# Learning a Nanobody Interface on a Plant Lipid-Transfer Family Protein

## The target and its site

The target is a Brassicaceae protein from the bifunctional inhibitor/lipid-transfer protein/seed storage 2S albumin superfamily; the sequence used here may be one domain of it. Members of this family are typically small, helical and held together by disulfide bonds.

Target sequence: MKEQIFCQFLVVMMLLSSSQIQGERCNDSGIEVLRGCPDSIDKELPTPPRPSQGCCTLVRIIGMECVCEVINKEIEAAIDMQKLVNVAAACGRPLAPGSQCGSYLVPGGMIRH

The binder is a nanobody, a single antibody domain that reaches its target mainly through loops called CDRs. Residues in both chains are numbered sequentially along the sequences shown.

Starting binder sequence: QVQLVESGGGLVQAGGSLRLSCAASGRTFSTYTMAWFRQAPGKEREFVAAVRQSGNTYYADSVKGRFTISRDNAKNTVFLQMNSLKPEDTAVYYCAATDPFLPVRRISSYAYWGQGTQVTVSS

Computed backbone of the complex, before any changes:
């Protein structure tokens, strides 16, 4: 009885969360990191500034999985993916060496091995 | 939504100056990259200049050193100071806005556009 009601309540709460607040796990939240960190990841700035406190707060709360999920060809044309990797590390959420974010391969993995 | 209204266009002699203004409204101005594009008769619309919320600026090579883009966040306004004007600067000038993670120089990045203001530089 109690366990049956608890399981049904958890399932309903999960469904409500999916349908009401977030349609998907990340719900395109990675866009907010891109919007909050613009100068630190800009392809055209020769000397990128360190990520701001606001940028790092977004990186920490949202996470790099959600950021990489929104990366597409248009965004890769606008931002410097190595700068994005550097921002992730500076904000305490490093991308794993040898992993991919969009089409970008994160350095520091062994190329052969 | 952002609404964009240009002003300051007109007729000027070669070597002269004009200052264009673009009033932005309808939401937070500070989150957008703001830009100027221009279209001469019979030509495609081309990038002129852009400015980020931080004040960082971008210029087409053809205007570098002659044109200056700036923004006043308190007045929600973007400016284009045009000096040493040439007849080839004759065009309709458009104000535009986009998200900062989209390509600054590419026309397809910009979702919001003004109606344009005519600049005519006579010989």
């Amino acid at each position: 009885m109690k366990e049956q009601i608890f399981c049904q309540f958890l399932v309903v709460m999960m469904l409500l969360s999916s349908s009401q607040i977030q349609g998907e796990r990340c719900n395109d939240s990675g866009i907010e990191v891109l919007r909050g960190c613009p100068d630190s990841i800009d392809k055209e700035l020769p000397t990128p500034p360190r990520p701001s406190q606001g940028c790092c707060t977004l990186v920490r709360i949202i996470g790099m999985e959600c950021v990489c999920e929104v990366i597409n060809k248009e965004i890769e044309a606008a931002i410097d993916m190595q700068k994005l990797v550097n921002v992730a590390a500076a904000c305490g959420r490093p991308l794993a060496p040898g992993s991919q974010c969009g089409s970008y391969l994160v350095p520091g993995g062994m190329i052969r091995h | 939504q952002v609404q964009l209204v240009e002003s300051g266009g007109g007729l000027v002699q070669a070597g002269g100056s004009l200052r264009l203004s673009c009033a932005a409204s309808g939401r937070t101005f500070s989150t957008y990259t703001m830009a100027w594009f221009r279209q001469a008769p019979g030509k495609e619309r081309e990038f002129v200049a852009a400015v980020r919320q931080s004040g960082n600026t971008y210029y087409a090579d053809s205007v570098k050193g002659r044109f200056t883009i700036s923004r006043d966040n308190a007045k929600n306004t973007v400016f284009l100071q045009m000096n040493s004007l040439k007849p080839e600067d004759t065009a309709v000038y458009y104000c535009a806005a986009t998200d900062p993670f989209l390509p600054v120089r590419r026309i397809s990045s910009y979702a919001y556009w003004g109606q344009g203001t005519q600049v005519t530089v006579s010989s």

Every structure and every binding outcome below is computed, not measured, so whether any of these designs really binds is unknown.

The modelled site has two characters. One part is acidic: the target's Asp39, Asp42 and Glu44. The other is largely hydrophobic, built from the target's Ile31, Leu34, Ile75 and Ala78, with the positively charged Arg35 beside it. In the starting model, the binder's CDR2 faces the acidic part, while CDR3 covers the hydrophobic part and also reaches Arg35 and Glu44.

Each variant below carries one new mutation and is compared with the template, meaning the best design so far. A mutation that improves the prediction is kept and becomes part of the next template; any other is dropped.

## CDR3: Asp99, Phe101 and Pro103

The predicted binding outcome for D99E, with the starting design as the template, is a loss. Asp99 of the binder forms a salt bridge, a pairing of opposite charges, with the target's Arg35. Glu99 keeps the negative charge on a longer side chain, but the model does not place it confidently. Charge alone cannot explain the result, and the contacts offer nothing further. The template stays as it was.

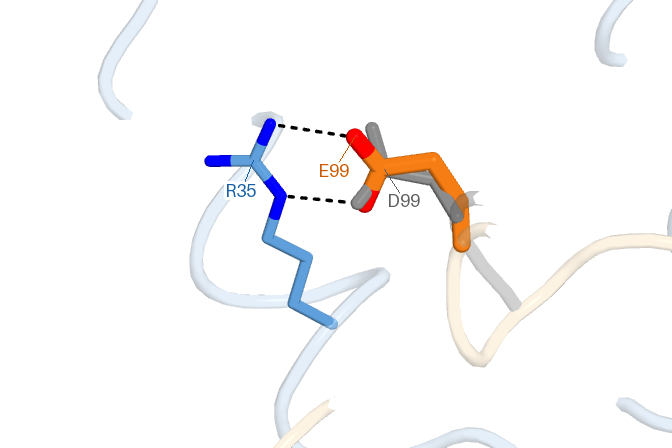
Close-up of D99E, with the old side chain in gray, the new one in orange and the target's Arg35 in blue. These views use one predicted model apiece and draw its polar contacts as dashes; the description keeps to bonds found in a majority of the models.

If we introduce F101Q, what we should expect to see is looser binding. The template's Phe101 sits against the target's Ile31, Leu34, Arg35 and Ile75. Gln101 has no dependable modelled position. A likely reason is that glutamine is polar and lacks the aromatic ring, a poor exchange on a mostly hydrophobic surface. Phe101 remains.

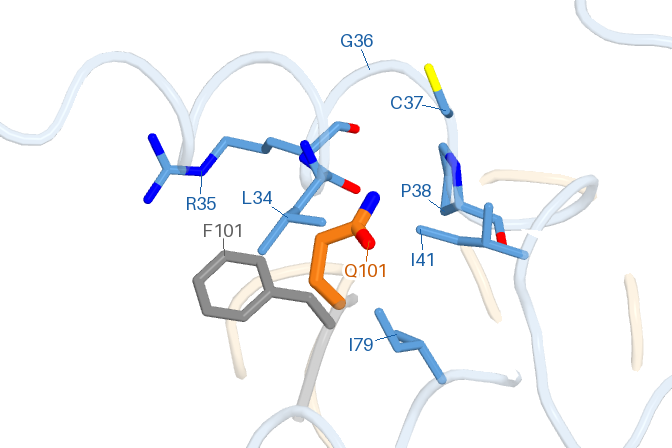
Close-up of F101Q, laid onto the template's pose, with the target's Leu34, Arg35, Gly36, Cys37, Pro38, Ile41 and Ile79.

Next comes the binder carrying P103G, which is predicted to underperform the template in binding the target. Pro103 rests against the target's Ala78. Glycine has no side chain to offer there and also makes the loop more flexible, but the model gives no reliable placement that would show whether either change is responsible. Pro103 is retained.

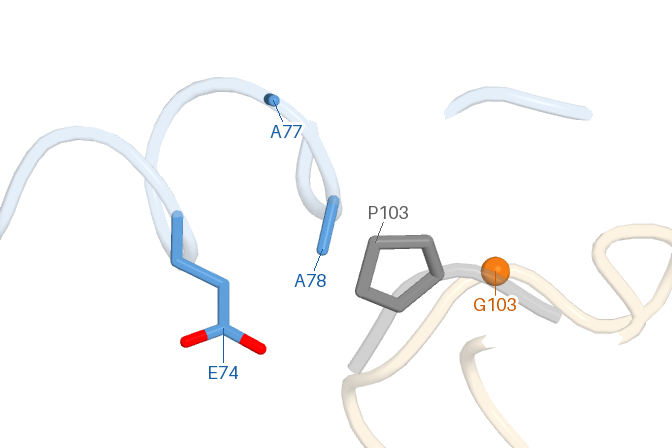
Close-up of P103G, with the target's Glu74, Ala77 and Ala78.

## The acidic patch: Tyr58, Arg52 and Arg105

The predicted outcome for Y58L, measured against the template, is a loss. Tyr58, in CDR2, hydrogen-bonds to the target's Asp42 and lies against Glu44. Leucine is hydrophobic and cannot form a side-chain hydrogen bond, which probably suits these acidic neighbors badly. Its own contacts are left unresolved, and Tyr58 stays.

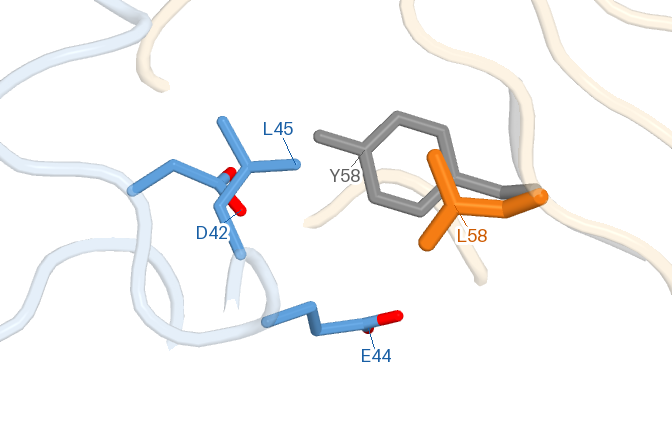
Close-up of Y58L, laid onto the template's pose, with the target's Asp42, Glu44 and Leu45.

If we introduce R52L, the model expects looser binding. The binder's Arg52 makes salt bridges with both Asp39 and Asp42 of the target. Leucine carries no charge, so it cannot replace them, and this is the likeliest cause. The prediction does not settle where Leu52 goes. The mutation is not kept.

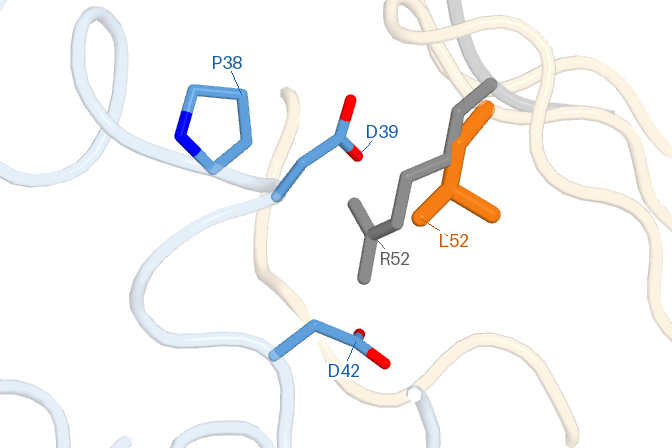
Close-up of R52L, laid onto the template's pose, with the target's Pro38, Asp39 and Asp42.

The same position can be tried with an aromatic side chain. The binder carrying R52Y is also predicted to underperform the template in binding the target. Tyrosine is large and has a polar hydroxyl group, yet it lacks arginine's positive charge, which is again the probable shortfall beside two aspartates. Its contacts cannot be read with confidence, and Arg52 is retained.

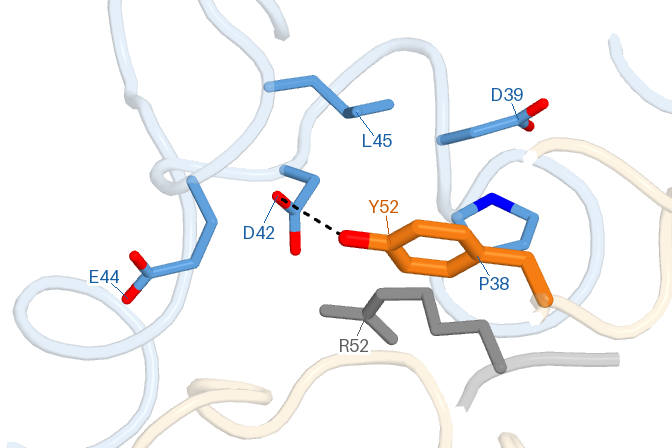
Close-up of R52Y, with the target's Pro38, Asp39, Asp42, Glu44 and Leu45.

Over in CDR3, the predicted binding outcome for R105N, relative to the template, is a loss. Arg105 forms a salt bridge with the target's Glu44. Asparagine is polar but neutral, so it probably gives Glu44 a weaker partner at best. The model finds no trustworthy arrangement for it, and the template is unchanged.

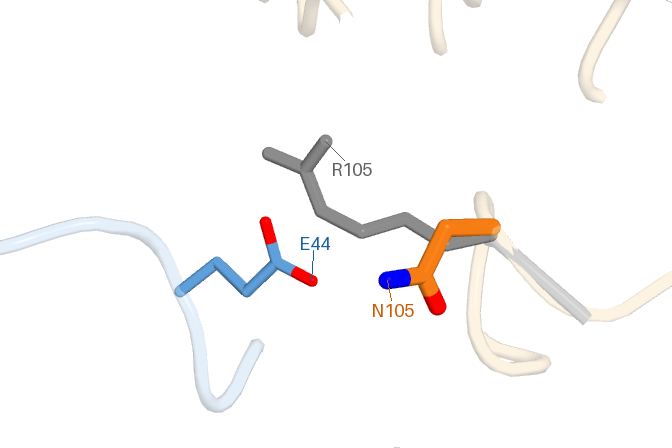
Close-up of R105N, laid onto the template's pose, with the target's Glu44.

Back at position 58, if we introduce Y58N, looser binding is what the computation predicts. Unlike leucine, asparagine can form side-chain hydrogen bonds, but it is smaller than tyrosine and has no aromatic ring. Taken with Y58L, this suggests that Tyr58 matters for its combination of bulk and polarity against the target's Asp42 and Glu44. The new contacts remain uncertain, and Tyr58 stays.

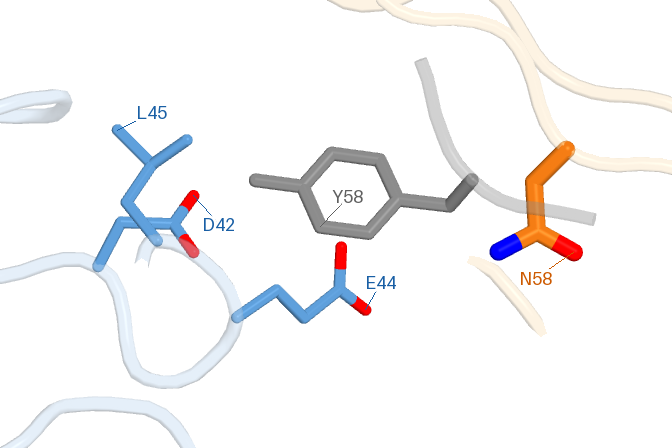
Close-up of Y58N, with the target's Asp42, Glu44 and Leu45.

Now consider the binder carrying R105Y, which is predicted to underperform the template in binding the target. Here a large aromatic side chain takes the place of the arginine that pairs with the target's Glu44. As with asparagine, the missing positive charge is the simplest explanation. No firm position emerges for Tyr105, and Arg105 is kept.

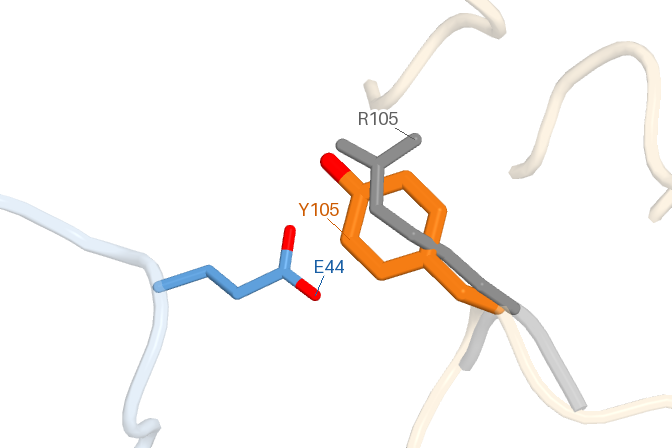
Close-up of R105Y, laid onto the template's pose, with the target's Glu44.

## CDR3 again: Phe101 and Arg105

The predicted outcome for F101M, compared with the template, is a loss. This is a gentler test than glutamine, because methionine is hydrophobic like phenylalanine. What it lacks is the flat aromatic ring that the template sets against the target's Ile31, Leu34, Arg35 and Ile75. That ring may therefore matter in its own right, although Met101 is not modelled clearly enough to confirm it. Phe101 remains.

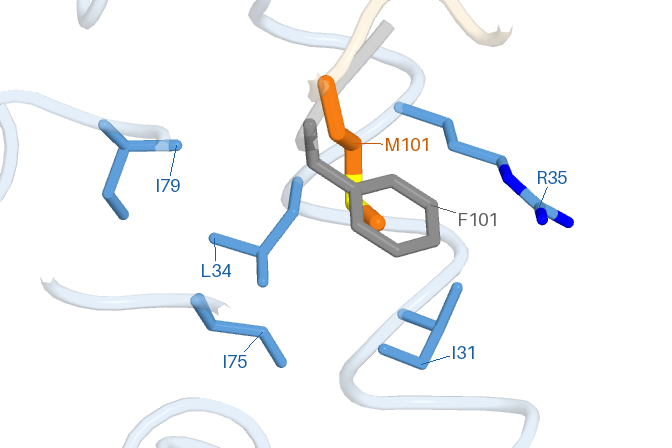
Close-up of F101M, with the target's Ile31, Leu34, Arg35, Ile75 and Ile79.

If we introduce R105I, the expected result is looser binding. Isoleucine is hydrophobic and uncharged, so it too gives up the salt bridge with the target's Glu44. Polar, aromatic and aliphatic replacements have now all been tried here, and the feature they share is the absence of arginine's charge. Ile105 has no well-defined contacts of its own, and the mutation is dropped.

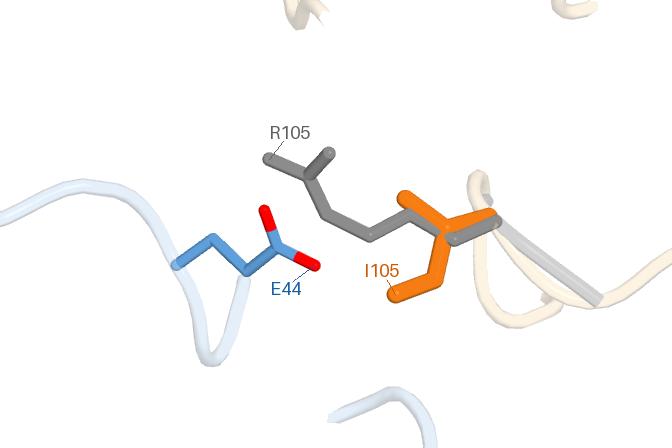
Close-up of R105I, laid onto the template's pose, with the target's Glu44.

## CDR2: Asn56 and Arg52

Here is the binder carrying N56I, which is predicted to outperform the template in binding the target. Asn56 hydrogen-bonds to the target's Asp39 and touches Leu45. Ile56 gives up that hydrogen bond but lies against both residues. A reasonable inference is that a hydrophobic side chain suits Leu45 well enough to outweigh the lost polar contact. N56I is carried forward, so the template now contains Ile56.

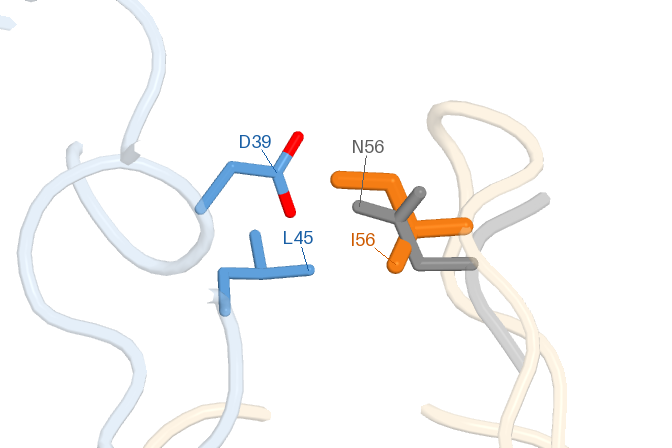
Close-up of N56I, with the target's Asp39 and Leu45.

On this new template, the predicted binding outcome for R52N is a large loss. Arg52 is now modelled in a salt bridge with the target's Asp42 alone. Asparagine is neutral, as were leucine and tyrosine, so a missing positive charge fits all three results at this position. Why this loss is so large is not clear, since Asn52 has no confident placement. Arg52 stays.

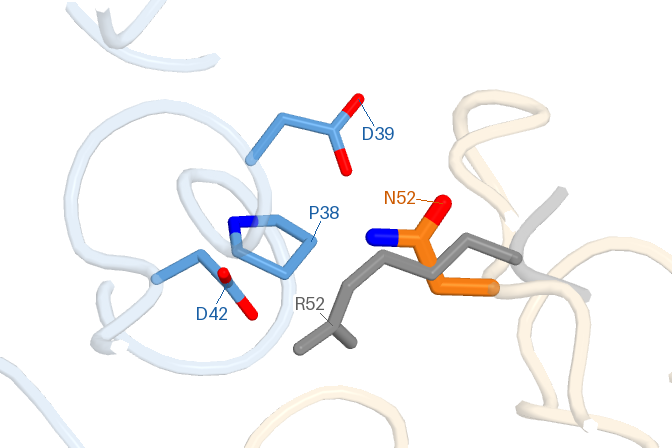
Close-up of R52N, laid onto the template's pose, with the target's Pro38, Asp39 and Asp42.

## CDR3 from position 99 to 106

If we introduce D99E into the template with Ile56, tighter binding is the prediction. The same mutation was a predicted loss on the starting design. Asp99 and Glu99 are both modelled in a salt bridge with the target's Arg35, so the listed contacts do not explain the gain. The reversal suggests that the effect depends on the rest of the binder. D99E is kept, and the template now holds Ile56 and Glu99.

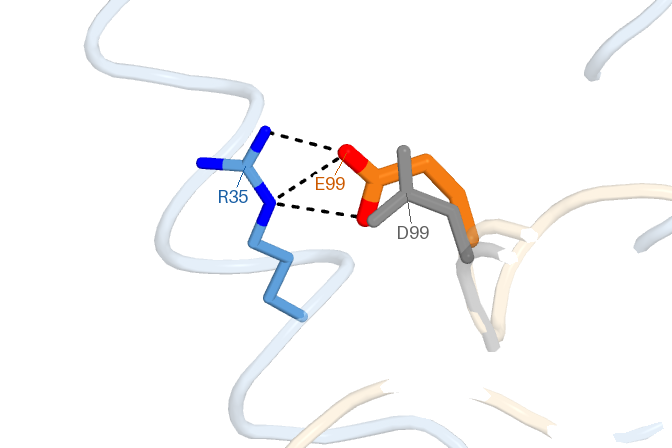
Close-up of D99E in the template carrying Ile56, with the target's Arg35.

Another variant is the binder carrying R106D, which is predicted to match the template in binding the target. The mutation reverses the side chain's charge, yet neither Arg106 nor Asp106 holds a lasting contact with the target. That absence probably explains why so drastic a change matters so little. The template keeps Arg106.

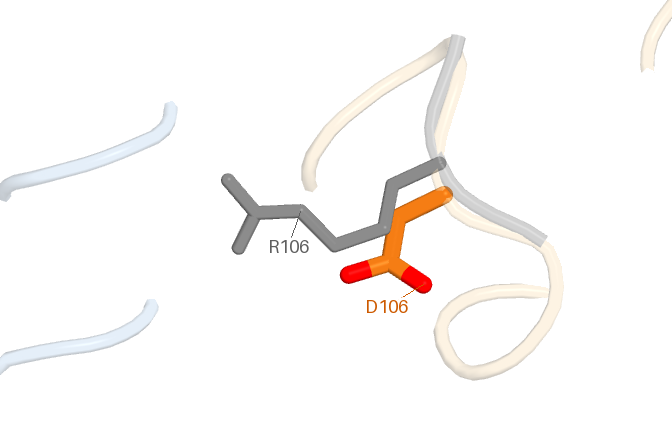
Close-up of R106D, with no target residue close enough to be drawn.

The predicted outcome for P103G, now tested on the template with Ile56 and Glu99, is a gain. Pro103 rests against the target's Ala78, whereas Gly103 makes only marginal contact with it. The contacts therefore do not account for the improvement. Glycine's flexibility might help the loop settle, but that is a guess, and the same mutation was a predicted loss on the starting design. P103G is carried forward.

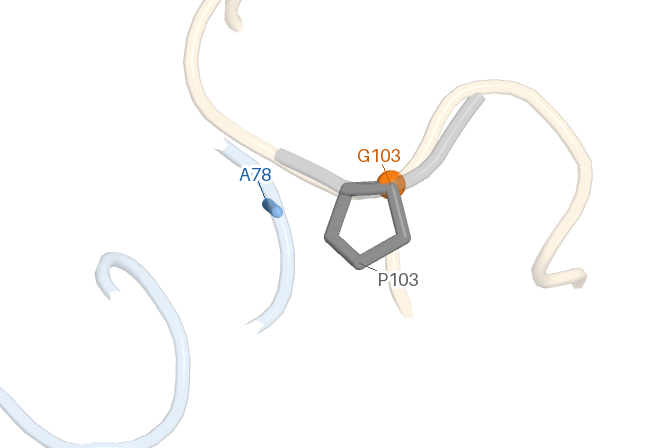
Close-up of P103G in the template carrying Ile56 and Glu99, with the target's Ala78.

## The best design

The overall best design combines N56I, D99E and P103G, and it is predicted to bind far better than the starting design.

Final binder sequence: QVQLVESGGGLVQAGGSLRLSCAASGRTFSTYTMAWFRQAPGKEREFVAAVRQSGITYYADSVKGRFTISRDNAKNTVFLQMNSLKPEDTAVYYCAATEPFLGVRRISSYAYWGQGTQVTVSS

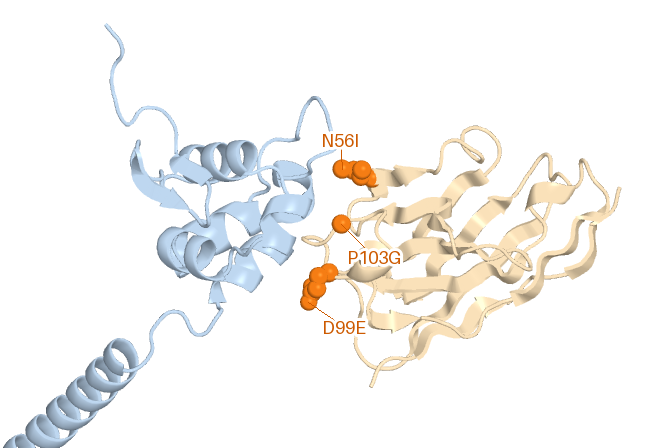
The whole final complex, with the target in pale blue, the binder in pale orange and the side chains that differ from the start as orange spheres.

## What this target wants from a binder

The predictions favor positive charge facing the target's acidic patch. Arginine at binder position 52 answers Asp39 and Asp42, and arginine at 105 answers Glu44; every uncharged replacement tried at either position is predicted to be worse. Position 58 favors tyrosine, which pairs polarity with aromatic bulk, over leucine or asparagine.

On the hydrophobic part, position 101 favors phenylalanine. Polar glutamine and non-aromatic methionine both lose ground against Ile31, Leu34, Arg35 and Ile75. Position 56 favors isoleucine, beside Leu45 and Asp39.

Position 99 needs a negative charge for the target's Arg35, but the choice of acid depends on context: glutamate is favored only once Ile56 is present. Glycine at 103 is likewise favored only with Ile56 and Glu99 both in place, and the predictions do not separate their influence. Position 106 appears tolerant, judging by a single mutation.

Ser54, Pro100 and Leu102 also touch the target in the final model, at Asp39, at Arg35 and Pro38, and at Glu74 respectively. None was varied, so their importance remains open.

The broader lesson is to avoid neutralizing the arginines that face acidic residues, to avoid trading away the aromatic ring at 101, and to retest a rejected mutation once its surroundings have changed.